Antibody Fv design against a Bacteroidaceae sensor histidine kinase/response regulator

Target, possibly a single domain of the protein: MKLRGKLLGLTESDEVKLPEIKSNDSALMERVMRSIQENIANPDFSVESLAEAVGLSRVQLHRKLKELTGLPASDLIRNVRMKHAATLLKENKVNIAQVAYAVGYTNQTYFSTCFRKYWGVSPTDYIEKVSQ

Starting Fv, with heavy (HC) and light (LC) chains each numbered sequentially: VH: EVQLVESGGGLVQPGGSLRLSCAASGFSFRFYDMNWVRQAPGKGLEWVANIEFLSGTTYYVDSVRGRFTISRDNAKNSLYLQMNSLRAEDTAVYYCARQLSLFMSPGSLYFGYWGQGTLVTVSS VL: DIQMTQSPSTLSASVGDRVTITCRASQSVNNNLAWYQQKPRKAPKLLIYKASNLQSGVPSRFSGSGSGTEFTLTISSLQPDDFATYYCQQDYLFTITFGGGTKVEIK

Predicted starting complex, target first:
Amino acid sequence: MKLRGKLLGLTESDEVKLPEIKSNDSALMERVMRSIQENIANPDFSVESLAEAVGLSRVQLHRKLKELTGLPASDLIRNVRMKHAATLLKENKVNIAQVAYAVGYTNQTYFSTCFRKYWGVSPTDYIEKVSQ
Amino acid sequence: EVQLVESGGGLVQPGGSLRLSCAASGFSFRFYDMNWVRQAPGKGLEWVANIEFLSGTTYYVDSVRGRFTISRDNAKNSLYLQMNSLRAEDTAVYYCARQLSLFMSPGSLYFGYWGQGTLVTVSS
Amino acid sequence: DIQMTQSPSTLSASVGDRVTITCRASQSVNNNLAWYQQKPRKAPKLLIYKASNLQSGVPSRFSGSGSGTEFTLTISSLQPDDFATYYCQQDYLFTITFGGGTKVEIK
């Protein structure tokens, strides 16, 4: 496995001052996560859609999510989709194309590229590693 | 401040059942994967079970699969471990543990916060 | 499962010594490795995450290095408070395993 993990390493170094979701921010995070989960399969769901759904401007949403999660809104949406995709692959009840569509991708090849960027392995290799 | 407090440990006979609880405070419990980790007296650490916050999916070490059930109640900020068909080798201090951060990169389930543990003794 | 082998299992050292503990993985875990300190009858305490990142509140005499299959925890100048057992832990692709531990005894 060739190391392009320098990007992941740079992202991971930000974890020294790790953000924390505190009790008084739970209501906002619940609305955010509910909106993402309810729209996870919708390929047109965007940062603008999320902002509208939770009653914030795009700038307000970005600022608040960066504070609470350390991530831009677009990265949060992608990470939730990638985590859910891994769960579906682990269950091994549907094929990779079906997983891609279930998490809001219209193109399996593009999905597989994004999955590999996030997880460091292809969806096929992921299934092999977690099914044993 | 993050706090995890286990309870429900005790002495139980082989084949018996016990339910452990972990009360969480100081953070938004529902947004974190939660784990049980155990340590037999004089032995090392062994991961036991995980419950994912996003999907509710559960994972178990092979030695407890089918006998233990991890669950959570987000309204009560509580994590549970139902232990059935207990065996002598299940004797251990059981720790509740929370991941360090919500969206650390893949393979980032580091246990930044631990309870003080609750002792389970399985003996006749 | 990815097996984690720690060495040595026990080590005796004097205050002021440099102490090195090694952890080897049966396959690459990239940098997805943590180190924990545990004192008798206490919960483990996270020292290092992502192989080399020092957790908040941990003294700077602790450092971690390595990637792939071989990792080290170094205590640059052992203090009396460092008498404890140390565990490595990997969490690559949702498999979670700990090393067998290294007990550090003050000589």
């Amino acid at each position: 496995m060739k190391l392009r993990g320098k990007l992941l390493g740079l992202t991971e170094s930000d974890e020294v001052k790790l953000p924390e979701i505190k009790s008084n921010d739970s209501a906002l995070m619940e609305r955010v996560m509910r909106s993402i989960q309810e729209n996870i399969a919708n390929p047109d769901f965007s940062v603008e859609s999320l902002a509208e759904a939770v009653g914030l401007s795009r700038v307000q949403l970005h600022r608040k999510l960066k504070e609470l999660t350390g991530l831009p809104a677009s990265d949060l949406i992608r990470n939730v989709r990638m985590k859910h995709a891994a769960t579906l692959l682990k269950e091994n009840k549907v094929n990779i194309a079906q997983v891609a569509y279930a998490v809001g991708y219209t193109n399996q090849t593009y999905f597989s590229t994004c999955f590999r960027k996030y997880w460091g392995v292809s969806p096929t290799d992921y299934i092999e590693k977690v099914s044993q | 401040e993050v706090q995890l407090v286990e309870s429900g440990g005790g002495l139980v006979q082989p084949g018996g059942s016990l339910r452990l609880s972990c009360a969480a405070s100081g953070f938004s419990f529902r947004f974190y994967d939660m784990n049980w980790v155990r340590q037999a007296p004089g032995k090392g650490l062994e991961w036991v079970a995980n419950i994912e916050f996003l999907s509710g999916t559960t994972y178990y070490v092979d030695s407890v699969r089918g006998r233990f059930t991890i669950s959570r109640d987000n309204a009560k900020n509580s994590l549970y471990l139902q232990m059935n068909s207990l065996r002598a080798e299940d004797t251990a201090v059981y720790y509740c543990a929370r991941q360090l951060s919500l969206f650390m990169s893949p393979g980032s389930l580091y246990f930044g916060y631990w309870g003080q543990g609750t002792l389970v003794t399985v003996s006749s | 499962d990815i097996q984690m082998t720690q060495s040595p299992s026990t080590l005796s050292a004097s205050v002021g010594d440099r102490v090195t503990i090694t952890c080897r993985a049966s396959q690459s875990v990239n940098n997805n490795l943590a180190w924990y300190q545990q004192k008798p009858r206490k919960a483990p305490k996270l020292l290092i995450y992502k192989a080399s990142n020092l957790q908040s509140g941990v003294p700077s005499r602790f450092s971690g290095s390595g990637s792939g299959t071989e990792f080290t925890l170094t205590i640059s100048s052992l203090q009396p408070d460092d008498f404890a057992t140390y565990y490595c832990q990997q969490d690559y692709l949702f498999t979670i395993t700990f090393g067998g531990g290294t007990k550090v005894e003050i000589k």

Every structure and binding effect described here is a computed prediction, and nothing has been measured.

1. What do HC F27H and Y32W do together in CDR-H1? Prediction: the mutant is less likely to bind, by the model. HC Tyr32 hydrogen-bonds to the backbone of target Ile21, which tryptophan fails to do, and HC His27 loses phenylalanine's faint contacts. The pose shifts, loosening the hold of HC Ser28 and Phe31 on Ile21. Disturbing this loop contact probably accounts for the decline, though either mutation could be responsible.

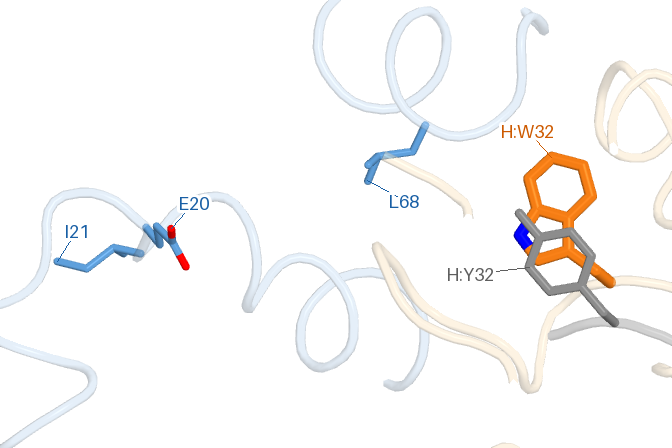
HC Y32W beside target Glu20, Ile21 and Leu68, with the old side chain gray, the new one orange and target residues blue. In every panel, a dashed line is a polar contact in that particular model; the text counts only contacts that most of the models share.

2. How does HC S28R, in the same loop, fare? Prediction: it sharply diminishes binding, and the model cannot place the antibody with confidence. HC Ser28 nestles against target Ile21 and hydrogen-bonds to Ser26 and the backbone of Ile21 and Lys22. Arginine is probably too long to reproduce that close polar fit.

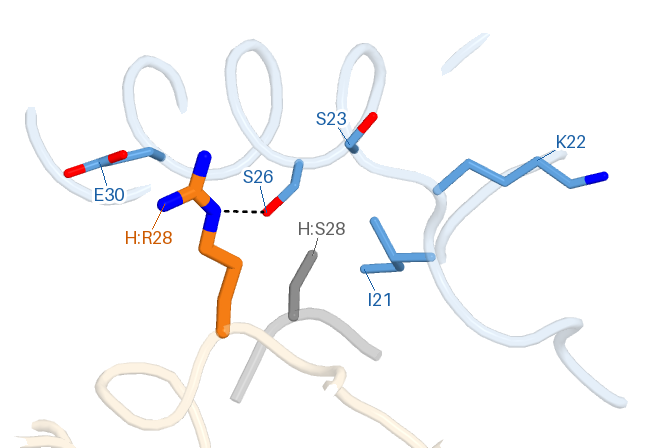
HC S28R with target Ile21, Lys22, Ser23, Ser26 and Glu30.

3. What follows from LC Q27A in CDR-L1 and L93V in CDR-L3? Prediction: the pair boosts binding and becomes the running best. LC position 27 has no lasting target contact in either form. LC Leu93 touches target Val121 and Lys129, while the shorter valine meets Val121 and Tyr126. HC Asp33 gains a salt bridge to target Lys83, and HC Tyr59 a hydrogen bond to Tyr126. The antibody may sit more snugly, but neither mutation is tested alone.

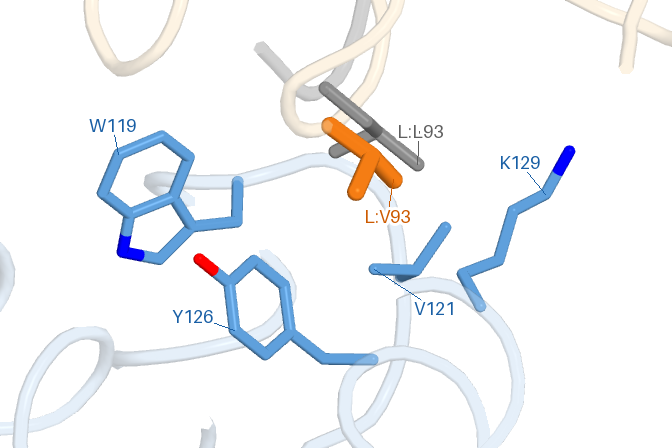
LC L93V with target Trp119, Val121, Tyr126 and Lys129.

4. What happens with HC F27Y in CDR-H1 and F53R in CDR-H2? Prediction: the mutant is far less likely to bind, with no reliable pose, and is dropped. HC Phe27 only grazes target Glu20 and Ile21, whereas HC Phe53 rests on Met33. Putting a charge against that nonpolar side chain is a plausible cause, although the added hydroxyl at HC position 27 cannot be ruled out.

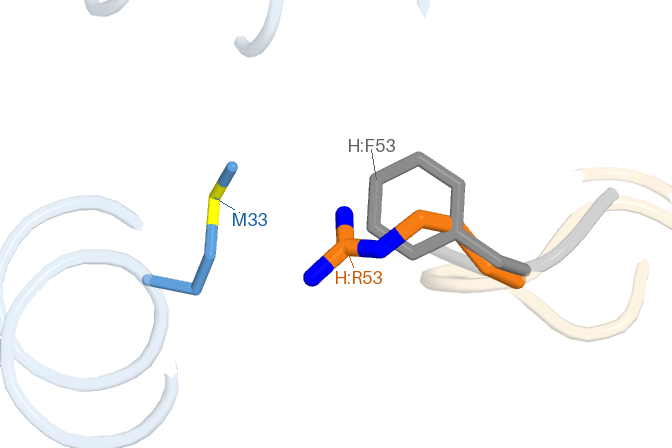
HC F53R near target Met33, with the mutant laid onto the earlier design's pose.

5. What is the effect of LC Y92R in CDR-L3? Prediction: the model finds binding more likely, making this the running best. LC Tyr92 brushes target Gly120, and arginine brushes both Gly120 and Val121. Elsewhere, HC Phe53 picks up contact with target Lys83. These small changes do not clearly explain the gain.

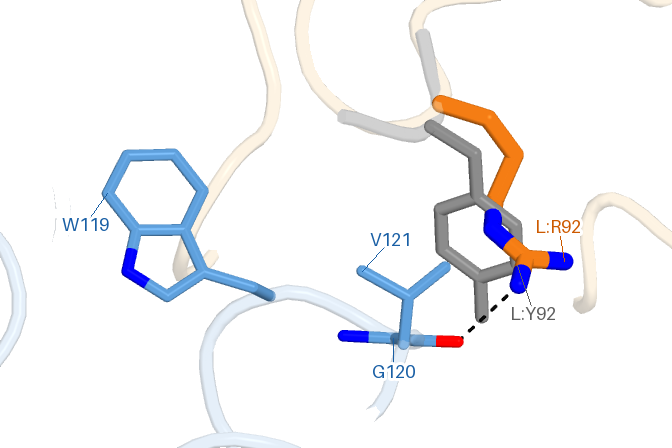
LC Y92R beside target Trp119, Gly120 and Val121.

6. What does HC S55F do in CDR-H2? Prediction: it boosts binding and is carried forward in the running best. Serine's hydrogen bond to target Thr87 gives way to a ring lying against Gln37, Val80, Lys83 and His84. HC Phe53, Leu54 and Phe103 give up some contact, while HC Pro106 and LC Phe94 gain some. Covering more of this helical surface probably outweighs the lost bond.

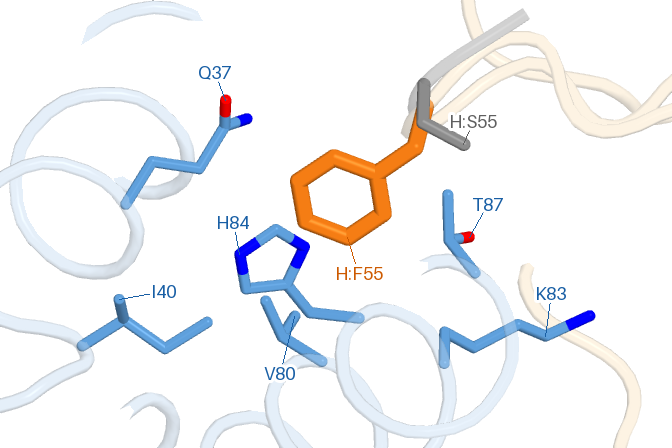
HC S55F with target Gln37, Val80, Lys83, His84 and Thr87.

7. How do HC L54I in CDR-H2 and M104P in CDR-H3 combine? Prediction: binding is about the same, so the running best stays. HC Leu54 contacts target Val80 and Lys83, and isoleucine keeps only Lys83. HC Met104 skims target Lys83 and Tyr118, and proline just Tyr118. LC Tyr49 also leaves target Leu18. The mutant seems to absorb these modest losses.

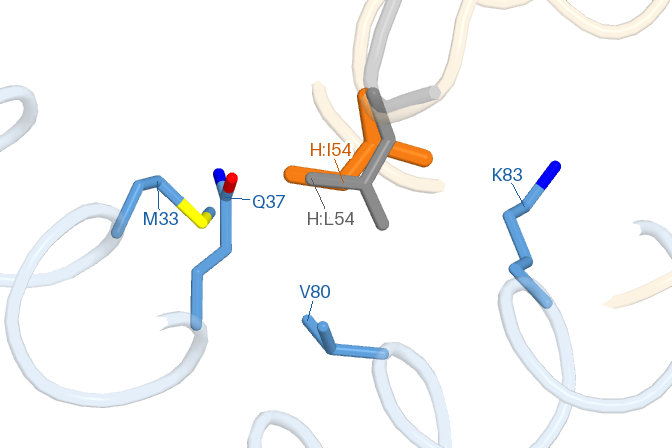
HC L54I with target Met33, Gln37, Val80 and Lys83.

8. What does HC L54I do alone? Prediction: binding hardly changes, and the running best keeps leucine. Here isoleucine trades target Val80 for Met33 and Gln37 while retaining Lys83. HC Tyr59 gains packing against target Tyr126, and HC Phe103 a backbone hydrogen bond to Asn79. The similarly sized aliphatic side chains appear interchangeable, and extra contacts need not improve the prediction.

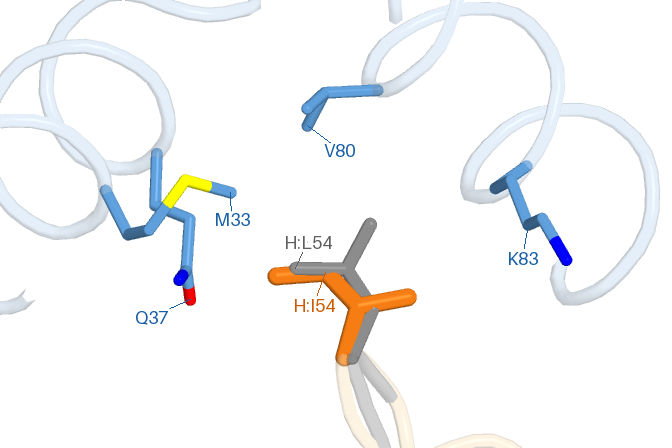
HC L54I as a single mutation, near target Met33, Gln37, Val80 and Lys83.

9. What comes of HC F55H together with F103L in CDR-H3? Prediction: the mutant is about as likely to bind as the running best, which stays. HC His55 gives up target Gln37, Val80 and Lys83, but hydrogen-bonds to His84 and lies against it and Thr87. HC Leu103 keeps phenylalanine's contacts with target Leu76 and Lys83 and adds a backbone hydrogen bond to Asn79. HC Tyr59 loses target Lys90, and LC Tyr49 loses Leu18. The new polar bonds may offset the lost packing.

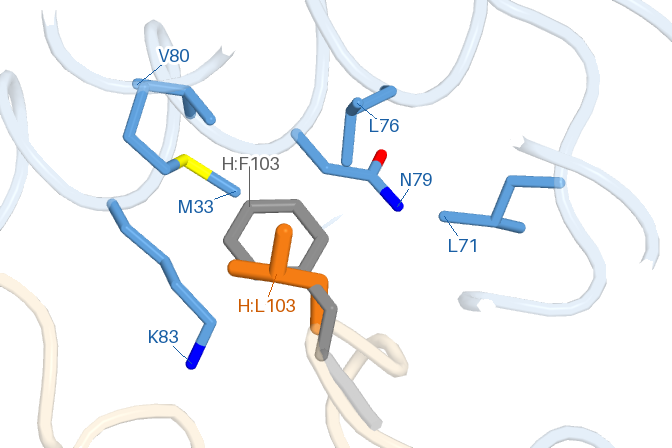
HC F103L with target Leu71, Leu76, Asn79, Val80 and Lys83.

10. How does HC F103M compare? Prediction: binding holds level, and the mutation is not kept. Methionine retains target Lys83 and exchanges Leu76 for Asn79, while LC Phe94 slips off Lys129. A flexible nonpolar chain apparently serves as well as a ring here.

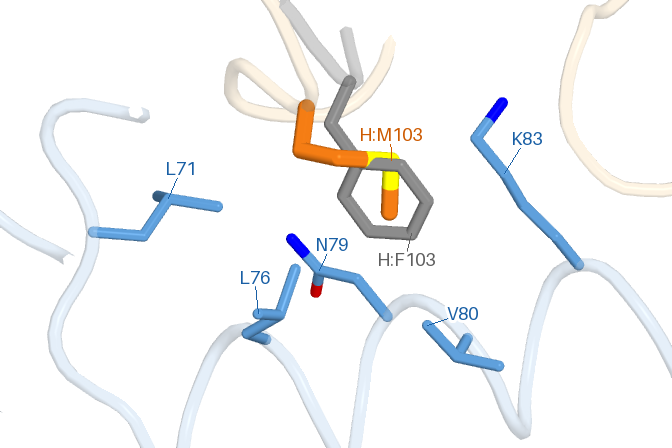
HC F103M with target Leu76, Asn79 and Lys83.

11. What happens when LC V93L restores the starting leucine alongside LC F94L? Prediction: the model sees no real difference, leaving the running best in place. LC Leu93 keeps target Val121 but loses Lys129, and LC position 94 moves from Lys129 to Trp119 and Tyr126. HC Ser28 also loses its bonds to the backbone of target Lys22 and Ser23. This part of CDR-L3 seems to allow more than one hydrophobic arrangement.

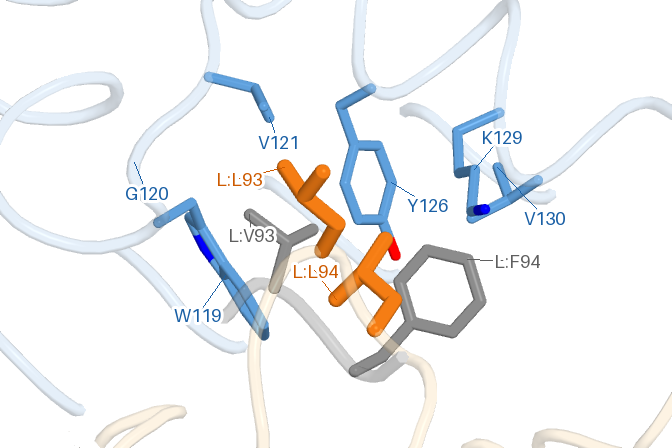
LC V93L and F94L with target Trp119, Val121, Tyr126 and Lys129.

12. What do HC Y32F in CDR-H1 and T57L in CDR-H2 bring? Prediction: binding is greatly diminished, and both are discarded. Each removes a hydroxyl. HC Phe32 lacks tyrosine's bond to the target Ile21 backbone, and HC Leu57 replaces threonine's bond to target Thr87 with packing against Ala86 and Thr87. HC Ser28, Phe55 and Tyr59 lose contacts too. The missing hydrogen bonds are a likely cause, but the mutations' shares cannot be separated.

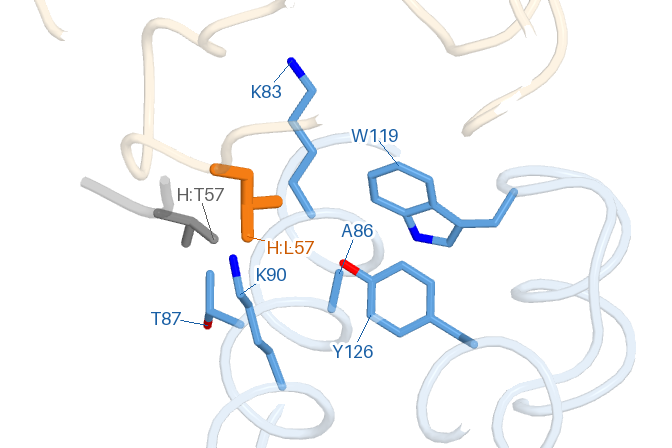
HC T57L with target Ala86, Thr87 and Lys90.

13. What about HC T57D by itself? Prediction: this mutant is less likely to bind, so threonine stays. Aspartate preserves the hydrogen bond to target Thr87 and also presses against it, so that bond alone is evidently not enough. HC Tyr59 loses target Lys90, but it also does so in mutant 9 without a predicted penalty. Threonine's compact, neutral side chain may simply fit better, though the contacts leave the cause open.

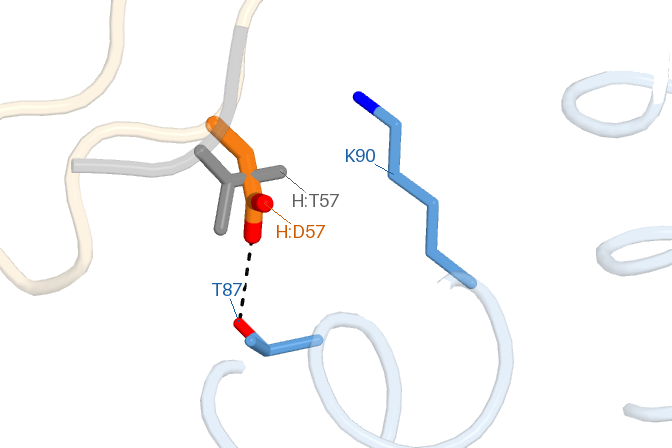
HC T57D with target Thr87 and Lys90.

14. What is the result of HC R30K in CDR-H1? Prediction: binding is essentially unaffected, and the running best retains arginine. Both side chains lie along target Glu30 and form a salt bridge with it, suggesting that either positive residue will serve.

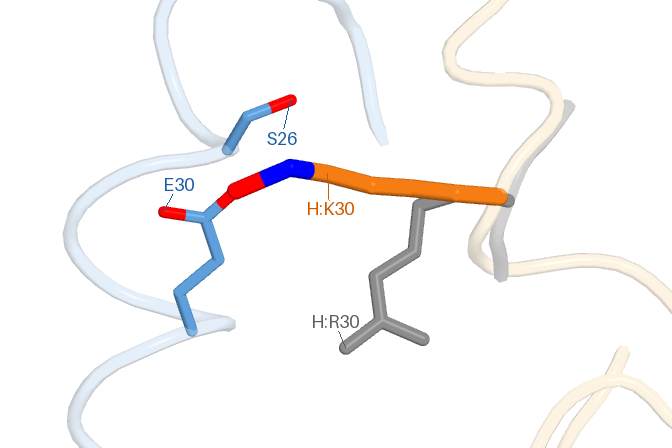
HC R30K near target Ser26 and Glu30.

15. How does HC F103W fare? Prediction: the likelihood of binding stays about level, and tryptophan is not adopted. Phenylalanine sits against target Leu76 and Lys83, whereas the larger ring only skims Thr69, Leu71 and Asn79. Together with the leucine and methionine results, this suggests that precise packing at HC position 103 matters little.

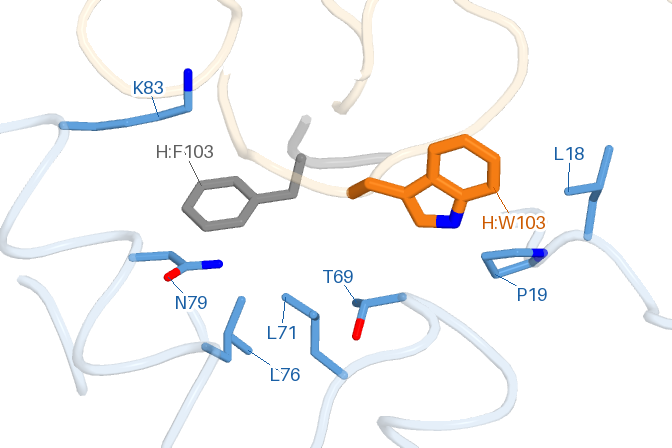
HC F103W with target Thr69, Leu71, Leu76, Asn79 and Lys83.

The overall best is mutant 6, carrying HC S55F and LC Q27A, Y92R and L93V. By the model, it is far more likely to bind than the starting Fv, and its interface is predicted with confidence.

Final sequence: VH: EVQLVESGGGLVQPGGSLRLSCAASGFSFRFYDMNWVRQAPGKGLEWVANIEFLFGTTYYVDSVRGRFTISRDNAKNSLYLQMNSLRAEDTAVYYCARQLSLFMSPGSLYFGYWGQGTLVTVSS VL: DIQMTQSPSTLSASVGDRVTITCRASASVNNNLAWYQQKPRKAPKLLIYKASNLQSGVPSRFSGSGSGTEFTLTISSLQPDDFATYYCQQDRVFTITFGGGTKVEIK

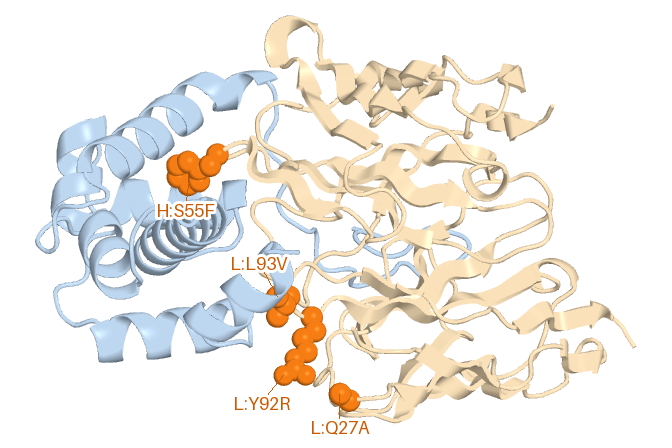
The whole final complex, with the target pale blue, the binder pale orange and side chains that differ from the start as orange spheres.

What does this target want from a binder? At the target's loop around Ile21, the predictions favor a small polar HC Ser28 and the hydroxyl of HC Tyr32, both bonding to backbone. Nearby, HC Phe31 supplies nonpolar packing and HC Arg98 pairs with target Glu20. Target Glu30 accepts arginine or lysine at HC position 30.

On the helical face spanning target Met33 to Thr87, they favor nonpolar HC Phe53, leucine or isoleucine at HC 54, a ring at HC 55 and threonine at HC 57. Acidic HC Asp33 and Glu52 meet target Lys83, while HC 103 tolerates varied hydrophobic residues. Around target Val121, they favor hydrophobic side chains at LC 93 and 94, and arginine over tyrosine at LC 92.

The clearest changes to avoid are arginine at HC 28 and aspartate at HC 57. On evidence from paired mutations only, the predictions also argue against replacing HC Tyr32, putting leucine at HC 57 or placing a charge at HC 53.